# Tuning a minibinder against a Methylobacterium XRE-family regulator

Our target today is an XRE-family transcriptional regulator from Methylobacterium, possibly just one domain of the protein.

Here is its sequence: MAPAKFRLDPAAPPRLTPEEEARLDAMTDAAITAAAEADPDNPPLTDEEIERGLFARDVRRTRKSLSLTQEGFAAALGIPLGTLRNWEQGRVRPDPALRALIRLVKDDPERAVRVLAVAS

And here is the 64-residue minibinder we started from: SRTARERMGLQLLVRIDQYANELEEEEDEEKKEKLREKIRSKIVMMIEFGFQPPPEYMEKYLYN

Structure prediction before any mutation:
């Protein structure tokens, strides 16, 4: 079946009732896990897979905040394009130094790009 | 528990990003629409479990 496409009504944004919130708060870990495992479009991820995905998201959002392509951002950081693509695809578990680098870039992206481009 | 719910919210977020990446590279319009449906489904699930989906995904996939 093509499931009915449900578009949320912009004039009535979704929200939980207090009863729904209380029910969710009372759910056991087993019930929440079962709900996740029952969804074929959201099979469980390991802690490491989630960590990699969140880092990938952080890198991608930082790049887009600068309006840069992957090629442009890799050049700005002085790294190979393939390396940046691996980060954005969730293939890399970031060590503390890499996390710190992205945090610094996020804090002042234009300065970080100027500094890194000159030094490379 | 709230910890398990929080983990589920993070997992949904990561999954939506994965589908969005696939959508950007897909050329087949029928497959693209199926990917959009998967993204919408995960966004709705985030809302149902009390998480706020990224505003850019709400705008791109639910309001348009």
């Amino acid at each position: 079946m093509a499931p009915a496409k449900f578009r949320l009504d912009p004039a009535a944004p979704p929200r939980l009732t207090p009863e729904e919130e209380a029910r969710l708060d009372a759910m056991t870990d087993a019930a929440i896990t079962a709900a996740a495992e029952a969804d074929p479009d959201n099979p469980p991820l390991t802690d490491e897979e989630i960590e990699r995905g969140l880092f990938a998201r952080d890198v991608r959002r930082t790049r887009k905040s600068l309006s840069l392509t992957q090629e442009g951002f890799a050049a700005a950081l002085g790294i190979p394009l393939g390396t940046l693509r691996n980060w954005e695809q969730g293939r890399v578990r970031p060590d503390p130094a890499l996390r710190a680098l992205i945090r610094l870039v996020k804090d002042d992206p234009e300065r970080a790009v100027r500094v890194l481009a000159v030094a490379s | 528990s709230r910890t398990a719910r929080e983990r589920m919210g993070l997992q949904l977020l990561v999954r939506i990003d994965q589908y969005a990446n696939e959508l950007e590279e897909e050329e087949d319009e029928e497959k693209k629409e199926k990917l959009r449906e998967k993204i919408r489904s995960k966004i709705v699930m985030m809302i149902e479990f009390g998480f706020q989906p990224p505003p850019e995904y709400m705008e791109k996939y639910l309001y348009n």

The site on the target took in an early loop around Leu8 and Pro14, a helical stretch around Ile32, a loop from Asp39 to Thr46, and the following helix, which carries Ile50, Leu54, Arg57 and Arg60.

Every structure and binding effect you will hear about was computed from modelled interfaces, not measured. A script chose the substitutions, and each trial was built on and compared with the best design up to then, the baseline.

## L62I

We began in the binder's third helix, where Leu62 rested against the target's Leu8. With isoleucine there, predicted binding was about the same. The contact survived, so either greasy shape seemed to serve. The baseline stayed put.

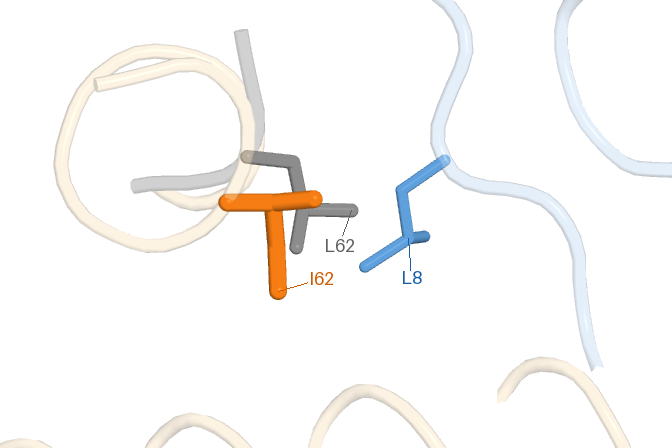
L62I beside the target's Leu8, with the old side chain gray, the new one orange and target residues blue, as in all the close-ups. In every panel, a dashed line is a polar contact in that particular model; the discussion ignores those that don't recur across predictions.

## Q11T

Gln11, in the binder's first helix, lay against the target's loop and hydrogen-bonded to the backbone of its Asn42 and Leu45. Threonine made predicted binding stronger, and Q11T entered the baseline.

Thr11 gave up the target's Asn42 but kept the Leu45 bond and contact with Pro44. The shorter side chain may have let the helix settle better, since the binder's Arg2 and Leu10 now reached the target's Asp47 and Ile50, respectively.

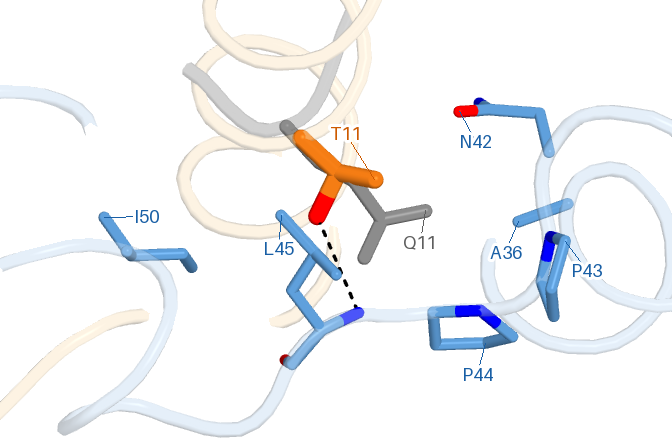
Q11T with the target's Asn42, Pro44 and Leu45.

## M58L

Back in the third helix, the binder's Met58 leaned on the target's Pro14. Swapping it for leucine left predicted binding essentially unchanged. Leu58 only grazed the target's Leu8, suggesting that the Pro14 contact mattered little. We kept methionine.

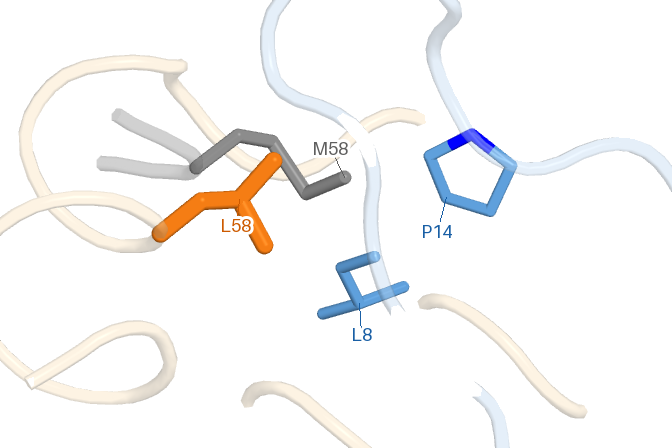
M58L with the target's Leu8 and Pro14.

## R2I/D17H

Here two binder charges changed together. Arg2, in the opening loop, paired with the target's Asp47 and touched Ile50, while Asp17, in the first helix, formed salt bridges to the target's Arg57 and Arg60. Predicted binding came out weaker, and the pair was dropped.

Ile2 hardly reached its neighbors. His17 lay against the target's Ala56 and both arginines and bonded to the Glu88 backbone. The lost salt bridges were a plausible cause, though we could not divide the blame.

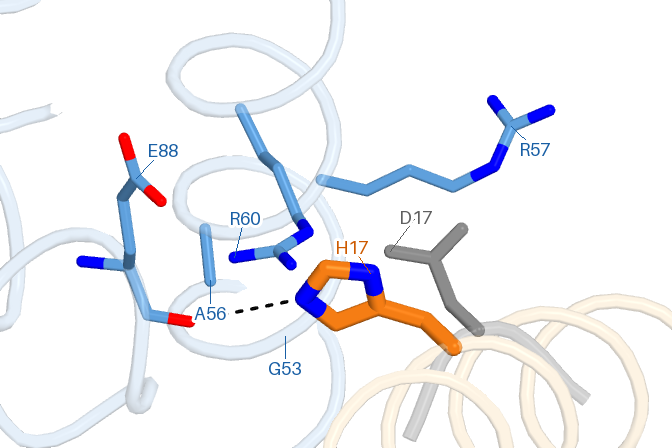
D17H with the target's Ala56, Arg57, Arg60 and Glu88.

## D17Q

Now the binder's Asp17, partner of those same arginines, changed alone. Glutamine gave weaker predicted binding and was set aside. It still touched the target's Arg57 but, like histidine, made no salt bridge. Facing so much positive charge, this position appeared to need an acid.

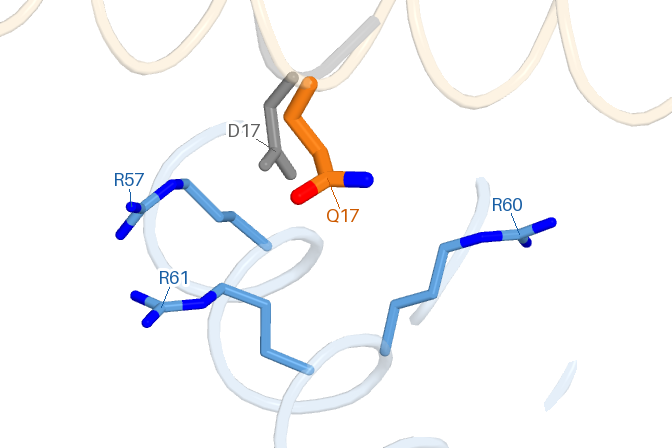
D17Q with the target's Arg57, Arg60 and Arg61.

## R5L/L13A

Both substitutions fell in the binder's first helix. Arg5 bonded to the target's Leu24 backbone and touched Ile32, and Leu13 lay along the target's Arg57. Predicted binding was much weaker, so neither was kept.

Both replacements made only glancing contact, and the binder's Thr11 lost its bond to the target's Leu45. Removing support at two points may have shifted the whole helix.

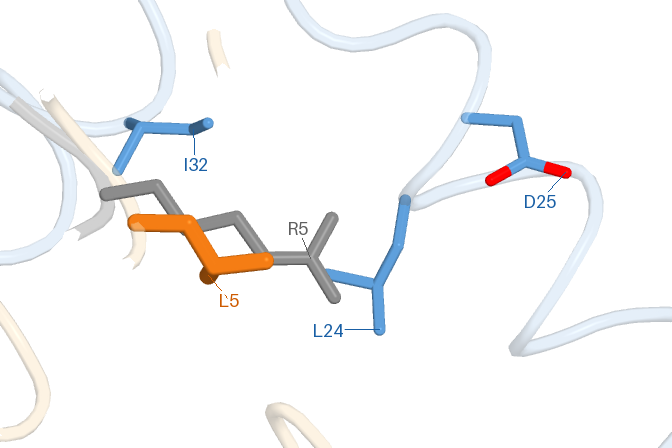
R5L with the target's Leu24, Asp25 and Ile32.

## M45K

In the binder's second helix, Met45 just brushed the target's Ala35 and Asp39. Lysine brought stronger predicted binding and joined Q11T in the baseline. It formed a salt bridge with that Asp39, which was the likely benefit: a mostly idle greasy side chain had become a complementary charge.

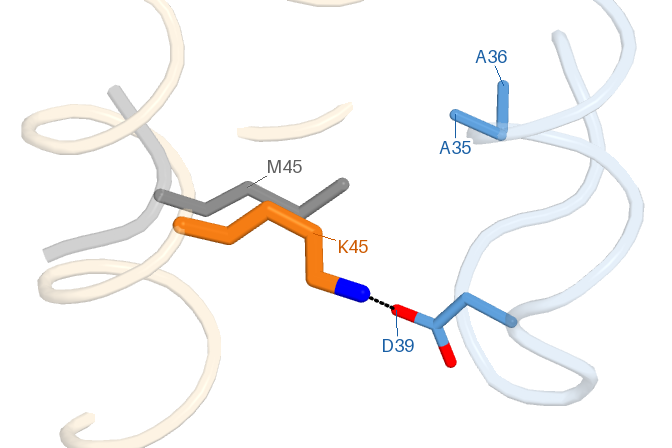
M45K with the target's Ala35, Ala36 and Asp39.

## N21W

Further along the first helix, the binder's Asn21 hydrogen-bonded to the target's Arg60. Tryptophan made no real difference to predicted binding. Its ring lay against the target's Arg60 and Gln89, perhaps making up for the lost bond. Asparagine stayed.

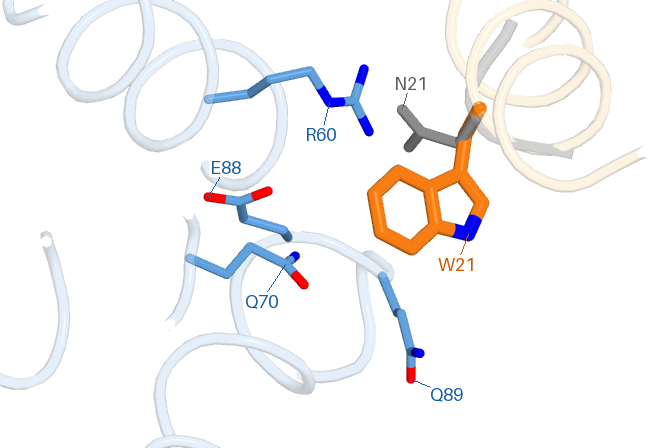
N21W with the target's Arg60 and Gln89.

## T11R

We returned to the binder's Thr11, nestled against the target's Pro44 and Leu45 and bonded to the Leu45 backbone. With arginine, predicted binding became far weaker, and threonine remained.

Arg11 reached the target's Ala36 and Asn42, but the Leu45 bond went, as did the binder's Arg2 contacts with the target's Asp47 and Ile50. Notice that touching more residues did not help. The long side chain probably disturbed how the helix sat.

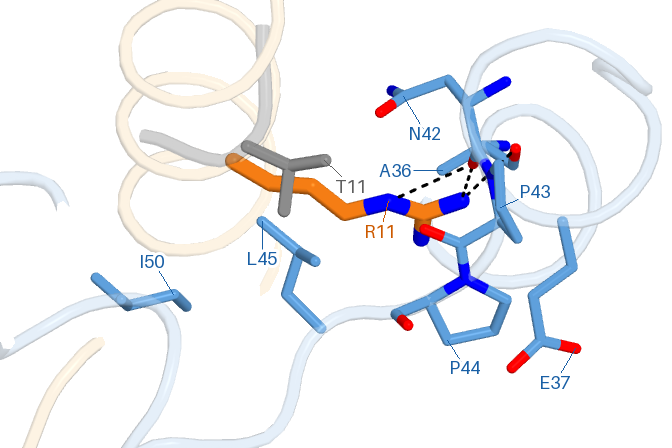
T11R with the target's Ala36, Asn42, Pro44 and Leu45.

## L10M

Next door, the binder's Leu10 sat on the target's Ile50 and Leu54. Predicted binding was weaker with methionine, which was discarded. It touched the same residues, but the binder's Arg7 lost its hold on the target's Pro44 and Leu45. Branched leucine may simply have fitted this patch better than a flexible chain.

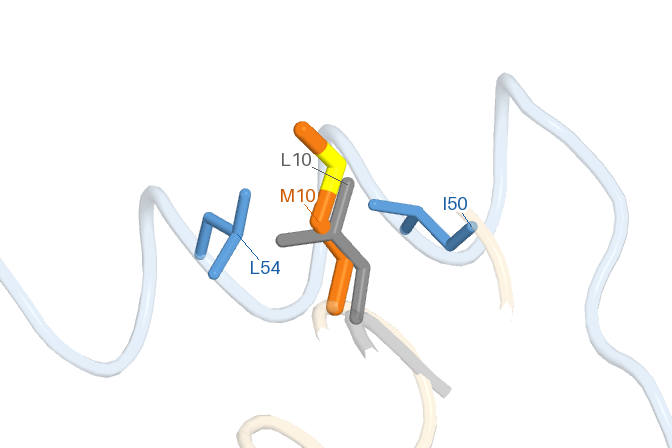
L10M with the target's Ile50 and Leu54.

## L12K

Leu12, also in the binder's first helix, rested against the target's Asn42. Lysine weakened predicted binding and was not retained.

It gained a salt bridge to the target's Asp39 while abandoning Asn42. The binder's Lys45 already paired with that aspartate, so another positive charge may not have repaid the lost packing.

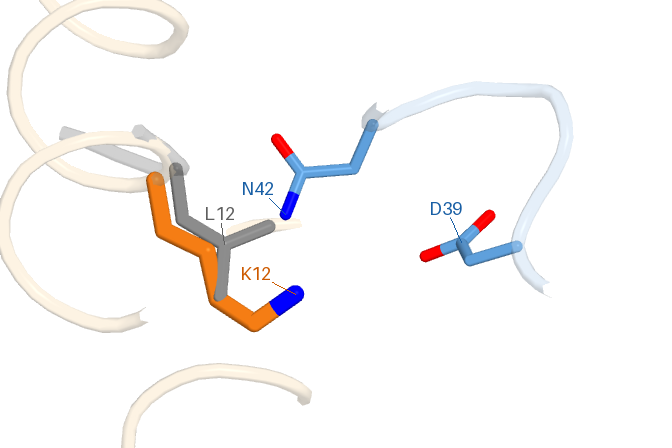
L12K with the target's Asp39 and Asn42.

## T11Y

Tyrosine was then tried in place of the binder's Thr11, against the target's Pro44 and Leu45. The result was much weaker predicted binding, and the baseline held. The ring touched both residues, but the Leu45 backbone bond and the binder's Arg2 contacts disappeared. As with arginine, bulk looked like the trouble.

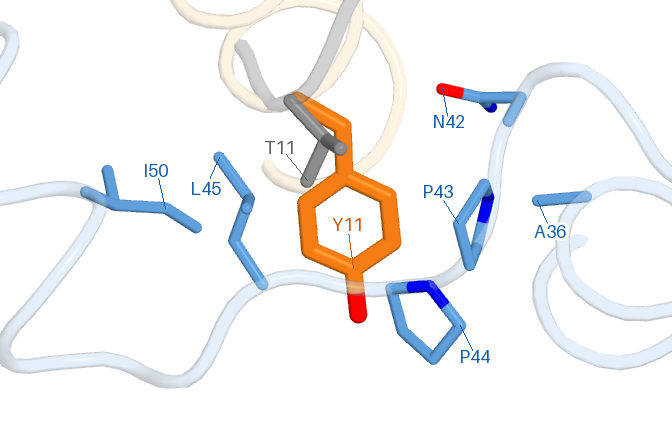
T11Y with the target's Pro44, Leu45 and Ile50.

## T11A

Alanine took the same binder position, where threonine met the target's Pro44 and bonded to Leu45, in the smaller direction. Predicted binding was weaker, though the drop was less severe, and again threonine stayed.

Ala11 touched only the target's Leu45, with no hydrogen bond. Taken with glutamine, arginine and tyrosine, this suggested a place for a side chain both compact and able to bond to the backbone.

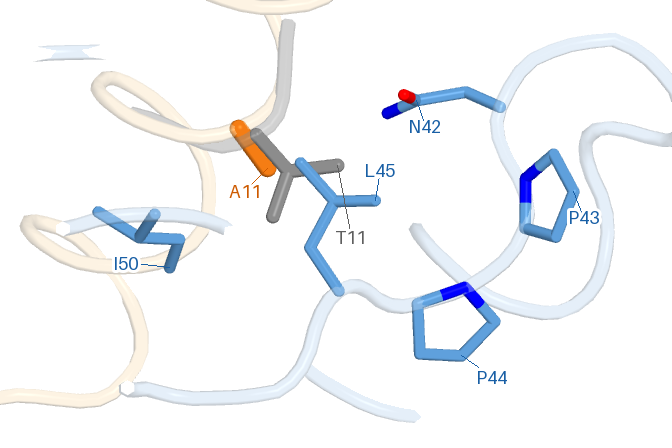
T11A with the target's Pro44 and Leu45.

## R2Y/K42A

The binder's Arg2 still paired with the target's Asp47 and touched Ile50. Its Lys42, in the second helix, bridged to the target's Asp39 and bonded to the Asp41 backbone. Replacing both produced stronger predicted binding, and both went into the baseline.

Tyr2 lay against the target's Asp47 and Ile50, which isoleucine had scarcely reached. Ala42 made little contact, but the binder's Arg15 and Tyr19 gained bonds to the target's Asp41 backbone, and Tyr19 also to Asn42. Ring packing, room freed near the loop, or both could have been responsible.

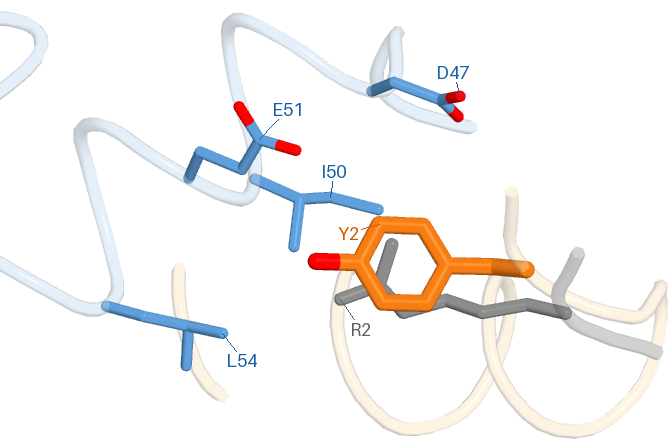
R2Y with the target's Asp47, Ile50 and Leu54.

## K38R

Lys38, in the binder's second helix, touched the target's Asp41. Predicted binding held steady with arginine. A salt bridge to that aspartate appeared, but the binder's Arg15 lost its bond to the same residue's backbone, possibly an even trade. Lysine was retained.

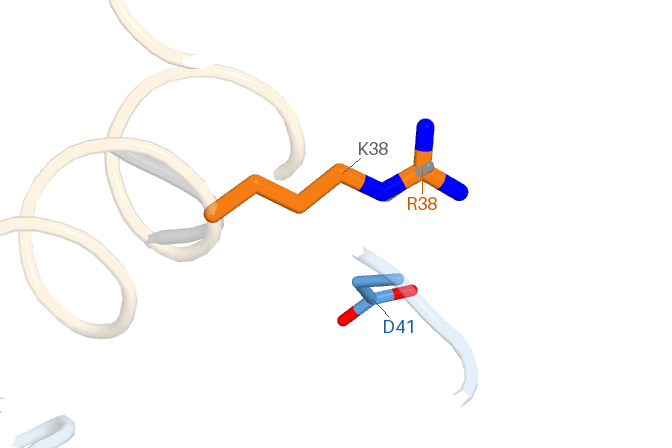
K38R with the target's Asp41.

## V44M

In the same helix, the binder's Val44 only skimmed the target's Phe6. Methionine left predicted binding much as it was. It found no lasting partner, so the position seemed peripheral, and we stayed with valine.

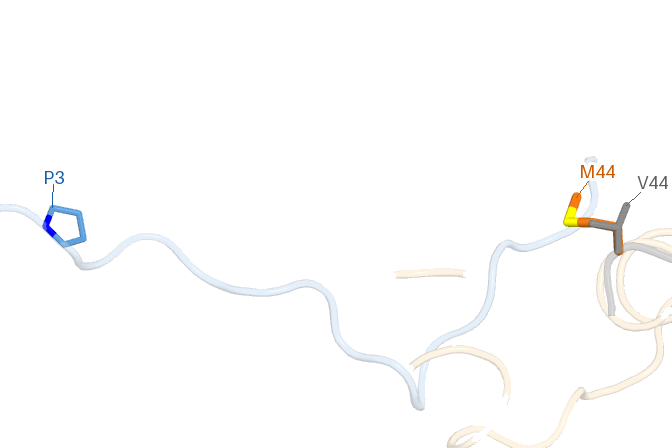
V44M with the target's Pro3.

## R5L/E48Q

The binder's Arg5, bonded to the target's Leu24 backbone and touching Ile32, changed along with Glu48, a second-helix residue that faintly contacted the target's Leu16 and Leu24. Predicted binding was comparable to the baseline, and neither substitution was adopted.

Leu5 rested on the target's Ile32, and Gln48 remained marginal. Because R5L was tolerated here, L13A became the likelier culprit in the earlier pairing, although the backgrounds differed and L13A was never tried alone.

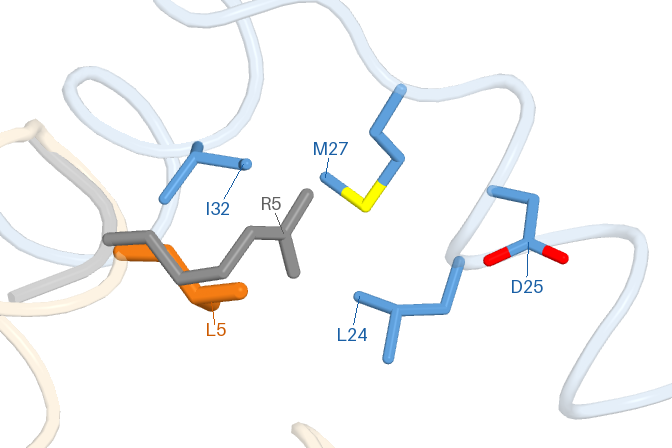
R5L with the target's Leu24, Met27 and Ile32.

## What this target wants from a binder

The best design carried R2Y/Q11T/K42A/M45K, and its predicted binding was far stronger than that of the starting design, with a confidently modelled interface.

Here is that sequence: SYTARERMGLTLLVRIDQYANELEEEEDEEKKEKLREKIRSAIVKMIEFGFQPPPEYMEKYLYN

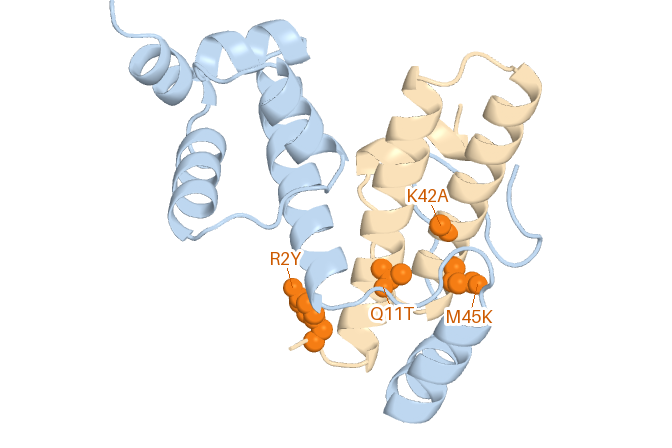
The final complex, with the target pale blue, the binder pale orange and the side chains that differ from the start as orange spheres.

So what should you take away? The binder's first helix carried most of the modelled interface. The predictions favored compact, hydrogen-bonding threonine at position 11 against the target's Pro44 and Leu45, leucine at 10 on its Ile50 and Leu54, and aspartate at 17 facing its Arg57 and Arg60. They also favored leucine at 12 and, less certainly, at 13.

Around that core, they favored lysine at binder position 45 for the target's Asp39, and tyrosine at 2 together with alanine at 42. The substitutions tried at binder positions 21, 38, 44, 58 and 62 made little difference.

The predictions argued against bulk or a bare methyl at binder position 11, methionine at 10, and losing the acid at 17. They also warned against counting on every new salt bridge, since the lysine at 12 made one and still weakened predicted binding.